Engineer: The target is a photosynthesis system II assembly factor Ycf48/Hcf136-like domain-containing protein from Anaerolineae.

Target sequence: MLSLAISPHFAGDGILLAGTEANGLFRSDDRGRTWTRLGQEVIAGAVNSILLSPQFPTSADVLAMTGDELFVSRDGGQTWSQWATELNLAEGLAAVAAPQGLAPGAPLLVGLLDGRVLYS

Starting nanobody, numbered sequentially along the chain: QVQLQESGGGSVQPGGSLTLSCAASGYTSGIKLYGWFRQAPGKENEGVAAIMRNTGYTTYADSVKGRFTISRDNAKDTVYLRMNSLKPEDTAIYYCASWGADRDTGLPVVYWGQGTQVTVSS

Modelled complex:
Amino acid sequence: MLSLAISPHFAGDGILLAGTEANGLFRSDDRGRTWTRLGQEVIAGAVNSILLSPQFPTSADVLAMTGDELFVSRDGGQTWSQWATELNLAEGLAAVAAPQGLAPGAPLLVGLLDGRVLYS
Amino acid sequence: QVQLQESGGGSVQPGGSLTLSCAASGYTSGIKLYGWFRQAPGKENEGVAAIMRNTGYTTYADSVKGRFTISRDNAKDTVYLRMNSLKPEDTAIYYCASWGADRDTGLPVVYWGQGTQVTVSS
């Protein structure tokens, strides 16, 4: 397991997302008792970072970072699309931040493995 | 492959304080998150607080905000719950939990402690 994100309301809703080294992304709604794989058709392998909307689960936006791709879900991880495709991410991703949340059009800060920081 | 042992429970009067500890052993390098949960007699298990092991990010149930503080000491693989201004409604068995990687599969797993009793009564 490479990454873990908790709901801002985890004490009440028990929601966790986990990124694995080789098996993509998982979600639990029961405090980690059971897990469902998410985005299997598009997100495979390592998931190194997960961001949840600050208003999650009311705003159901999720960002997942792989080695060289960024994915966004607008429905709590049920469906996914690529984000920041205008950026050249081929050097590989080290970090991502979303200082204004994950709403459509929100800026992302993207750190590459070569040390550059890009804006989306 | 993680074992969790709670301690520090006991009886206090309303307004009193207690600090619970939870020591983790075994495959502790895989732990990403610690949490405290509680179960009062006749009630469902409820979340109390959680802390991300690496970042120290915390979340609390509304019923304990401002009174309870979760913390951890990563060098000791120990998580704490400092409980102030205790109320009779806080009476419960308190459970420690950890979320991390299974040593063999790398998939997400949760482990639970055995629980420690906290009683708040006049």

Analyst: Every structure and every effect described here comes from computation, not measurement.

Engineer: What is the expected affinity change for W99F, in the binder's CDR3?

Analyst: None to speak of. Tryptophan rests against the target's F10, L16 and R31 and hydrogen-bonds to R31's backbone. Phenylalanine loses the bond but keeps all three neighbours, so an aromatic ring may be enough. The starting sequence remains the working design.

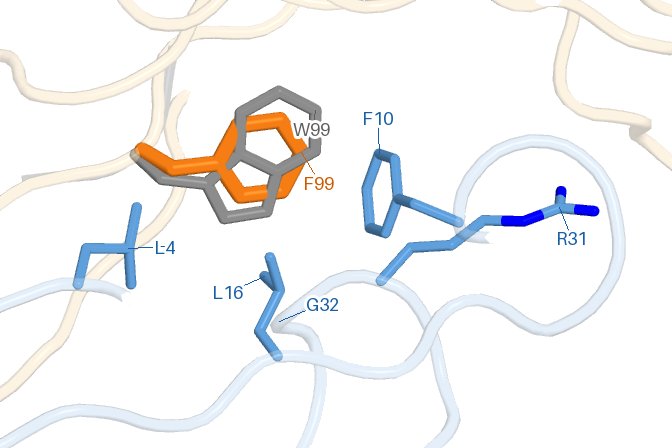
W99F near target F10, L16 and R31, with the old side chain gray, the new one orange and target residues blue. Here and below, any dashes link polar atoms that lie close in one sampled model; the discussion ignores those that don't recur across predictions.

Engineer: Does G30S+K32Q, in CDR1, weaken or strengthen the association?

Analyst: It is predicted to strengthen it, and becomes the working design. Position 30 makes no steady contact either way. Lysine 32 lies against target M1 and L4, while glutamine keeps L4 and hydrogen-bonds to its backbone. A neutral amide plausibly suits that strand, though neither swap is assessed alone.

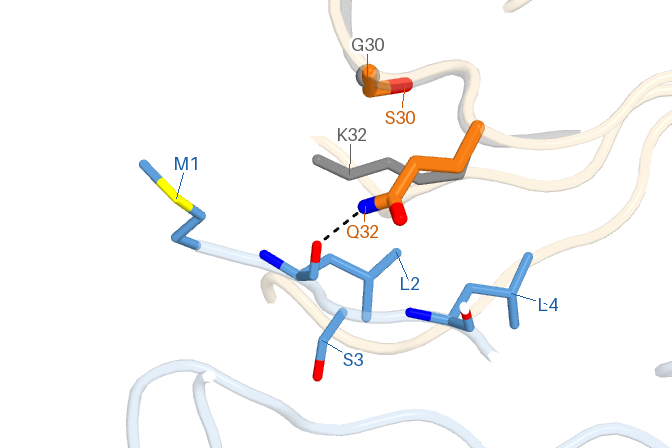
G30S+K32Q with target M1, L2, S3 and L4.

Engineer: Will L33I+T59I let the binder engage more strongly?

Analyst: No, less strongly in the prediction. In CDR1, isoleucine 33 keeps target L4 and I6 but loses F10. In CDR2, isoleucine 59 touches target I6, P8 and F10 but lacks threonine's hydrogen bond to the P8 backbone. Either swap could be responsible.

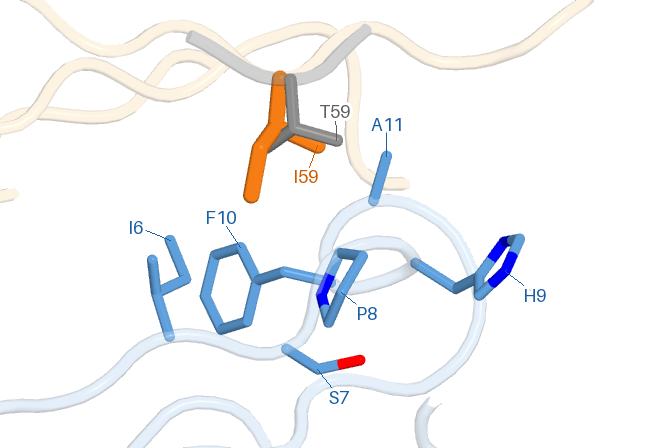
T59I beside target I6, P8 and F10.

Engineer: Would ordering V110A give me a better binder?

Analyst: Yes, a better predicted binder, so it carries forward. This CDR3 valine only grazes the target's R31–R33 loop, whereas alanine settles against G32. Binder M52 picks up target L4 as binder Q32 and L33 stop packing against it, and binder P108 gains target L2 and F26. The smaller side chain may let the surfaces reseat.

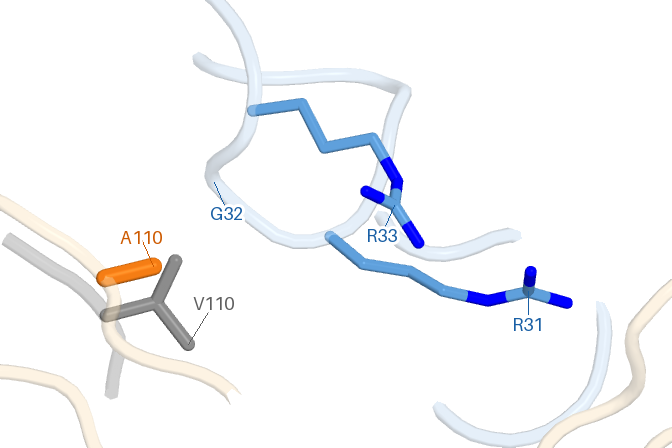
V110A beside target R31, G32 and R33.

Engineer: Is A101E, in CDR3, worth pursuing?

Analyst: Not for binding, which is predicted to stay about the same. Alanine touches target L2. Glutamate contacts both M1 and L2 and hydrogen-bonds to their backbone, but those bonds may only repay the water it sheds. Alanine stays.

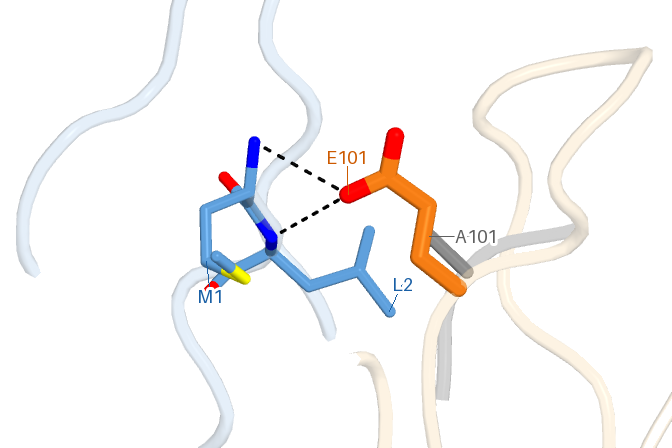
A101E with target M1 and L2.

Engineer: What affinity change is expected for Y57G?

Analyst: Hardly any. The CDR2 tyrosine leans on target I6, and glycine makes no lasting contact, so that packing appears dispensable. With nothing gained, the working design keeps tyrosine.

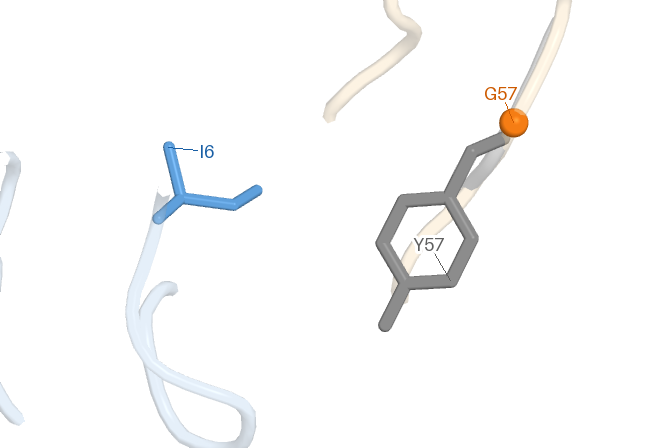
Y57G near target I6.

Engineer: Does A101I weaken or strengthen the association?

Analyst: It weakens it in the model. Isoleucine only brushes target L2, which alanine sits against, and binder Q32 loses target M1. Since the larger glutamate is tolerated, branching next to the backbone is a likelier problem than size.

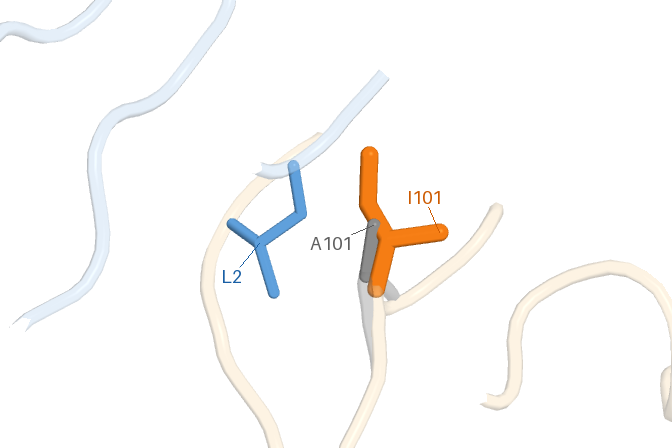
A101I beside target L2.

Engineer: Will A50G+G106R make the binder engage more strongly?

Analyst: No, the prediction is far weaker engagement. In CDR2, glycine 50 gives up alanine's contact with target F10. In CDR3, arginine 106 forms a salt bridge with target E21, where glycine skims L2 and T20. The lost packing or a loop that needs glycine's flexibility could explain it, but the pair cannot separate them.

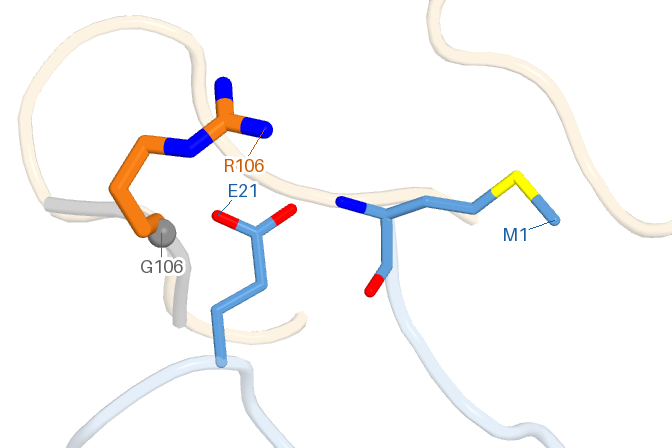
G106R with target M1 and E21.

Engineer: Would ordering P108V get me a better binder?

Analyst: No, a worse one is expected. This CDR3 proline nestles among target L2, A18, F26 and W35, and valine keeps only L2 and W35. Binder W99 also loses target L16, and binder L107 loses target N23. Proline's ring probably both fits the patch and shapes the loop.

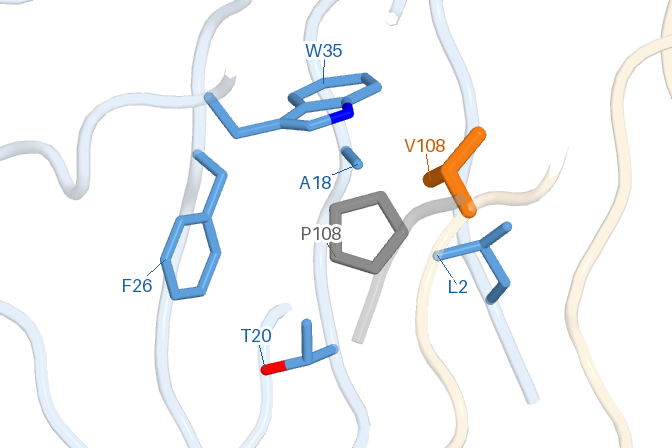
P108V among target L2, A18, F26 and W35.

Engineer: Is W99K worth pursuing for binding?

Analyst: No, predicted binding is far worse. The model cannot place this candidate reliably, so its contacts are unknown. Tryptophan covers the target's nonpolar F10 and L16, and putting a positive charge there, beside target R31, is probably costly.

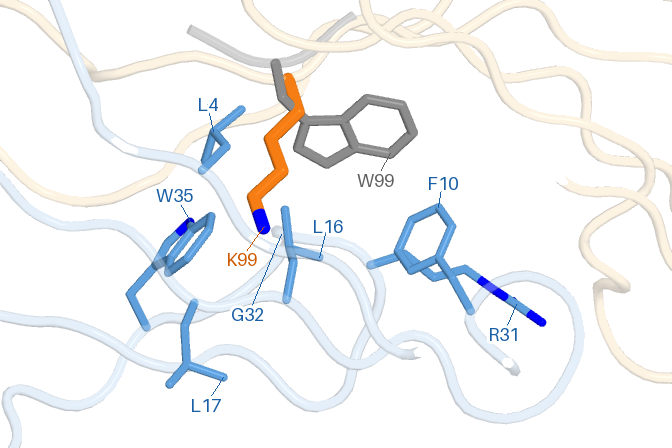
W99K laid onto the working design's pose, near target F10, L16 and R31.

Engineer: What is the expected change in affinity for A110S?

Analyst: Little or none. Serine keeps alanine's contact with target G32 and adds a hydrogen bond to its backbone. Smallness seems to matter more here than polarity, and alanine stays.

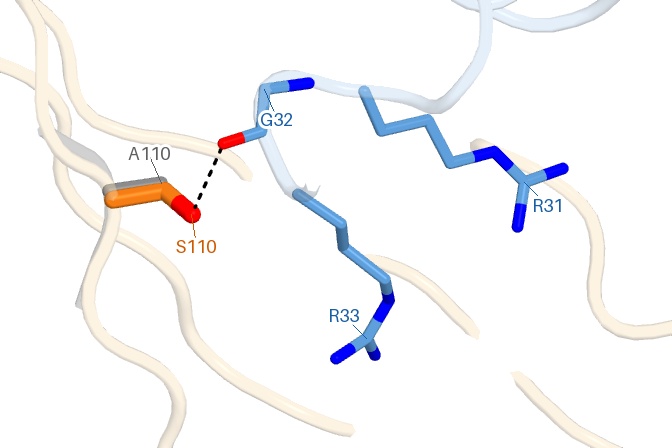
A110S beside target R31, G32 and R33.

Engineer: Does L33A weaken or strengthen the association?

Analyst: The model has it strengthening, and this candidate becomes the working design. Leucine contacts target I6 and F10, while alanine just grazes L4. Binder Q32 regains packing on target L4 but loses M1 and a hydrogen bond to the L2 backbone, and binder W99 stops packing against target R31. These contacts don't explain the gain.

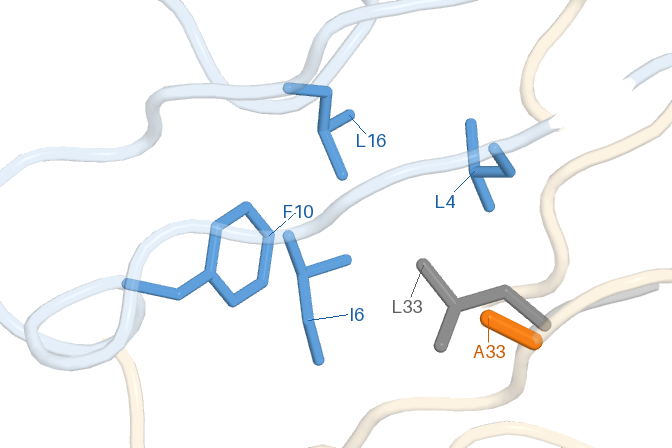
L33A near target L4, I6, F10 and L16.

Engineer: Will A101M let the binder engage more strongly?

Analyst: No, about as strongly, by prediction. Methionine trades alanine's contact with target L2 for one with M1. Like glutamate, it is unbranched near the backbone and seems to be accommodated without benefit, so it is not kept.

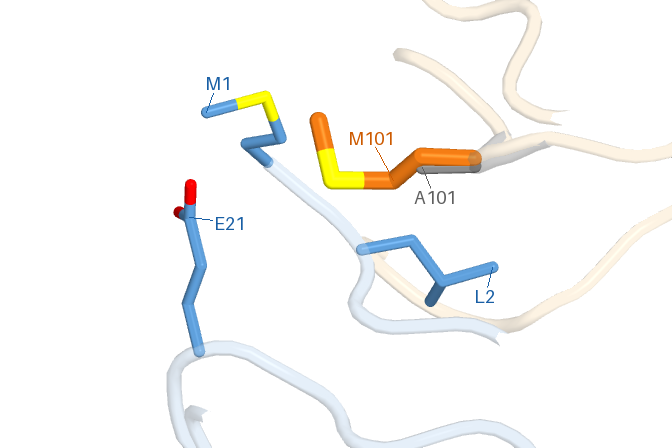
A101M with target M1, L2 and E21.

Engineer: Would ordering L107D give me a better binder than I have now?

Analyst: No, it is predicted to be worse. Both side chains at this CDR3 position touch target N23 and F26. Aspartate adds a hydrogen bond to N23, but binder A101 loses target L2. A charge probably suits the F26 ring less well than leucine does.

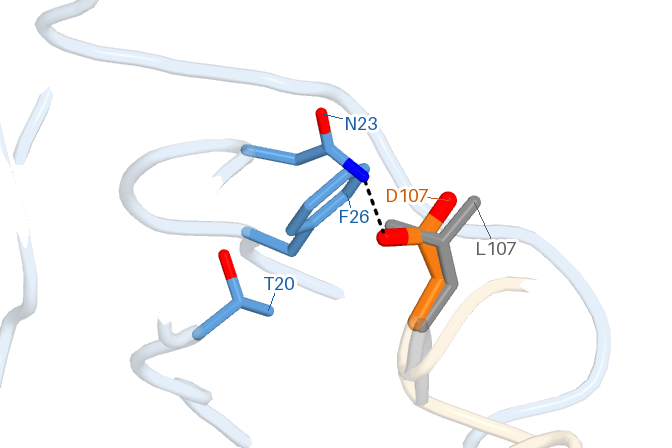
L107D beside target T20, N23 and F26.

Engineer: Is Q32N+W99L worth pursuing?

Analyst: No, it binds worse in the model. Asparagine keeps glutamine's contacts with target L2 and L4 and adds a bond to the L2 backbone. Leucine keeps target L16 and gains L4 and W35, but loses F10 and the bond to R31's backbone. Phenylalanine did without that bond, so losing F10 is a suspect, though asparagine may contribute.

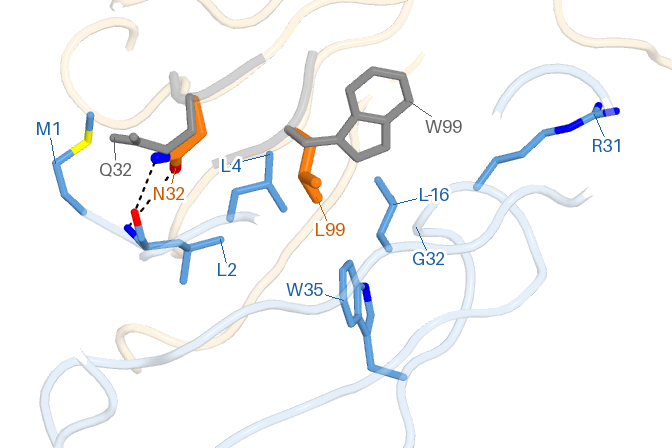
Q32N+W99L among target L2, L4, L16, R31 and W35.

Engineer: Which design comes out best overall?

Analyst: The one carrying G30S+K32Q+L33A+V110A, predicted to bind far better than the start, with a confidently modelled interface.

Its sequence: QVQLQESGGGSVQPGGSLTLSCAASGYTSSIQAYGWFRQAPGKENEGVAAIMRNTGYTTYADSVKGRFTISRDNAKDTVYLRMNSLKPEDTAIYYCASWGADRDTGLPVAYWGQGTQVTVSS

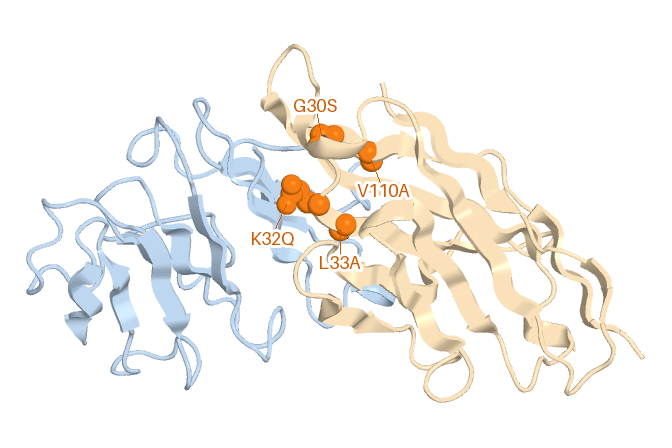
The final complex, with the target pale blue, the binder pale orange and side chains that differ from the start as orange spheres.

Engineer: What does this target want from a binder?

Analyst: The predictions favor nonpolar cover from CDR3: an aromatic ring at binder 99 over target F10 and L16, proline at 108 against L2, A18, F26 and W35, and leucine at 107 beside F26. They favor small residues at binder 33 and 110, with alanine at 33 and alanine or serine at 110. Glutamine at binder 32 lies along target L2 and L4, though its gain is shared with G30S.

Binder F37 and A50 also meet target F10, while binder N45, G47 and T59 hydrogen-bond to target R31, A11 and P8 respectively. None of those five is varied alone, so their individual importance is uncertain. Binder Y57 looks optional, and position 101 accepts alanine, glutamate or methionine.

The predictions argue against lysine at binder 99, aspartate at 107, valine at 108 and isoleucine at 101, and against L33I+T59I, Q32N+W99L and especially A50G+G106R. An added hydrogen bond or salt bridge is no guarantee of improvement here, and fit against the target's nonpolar surface appears to count for more.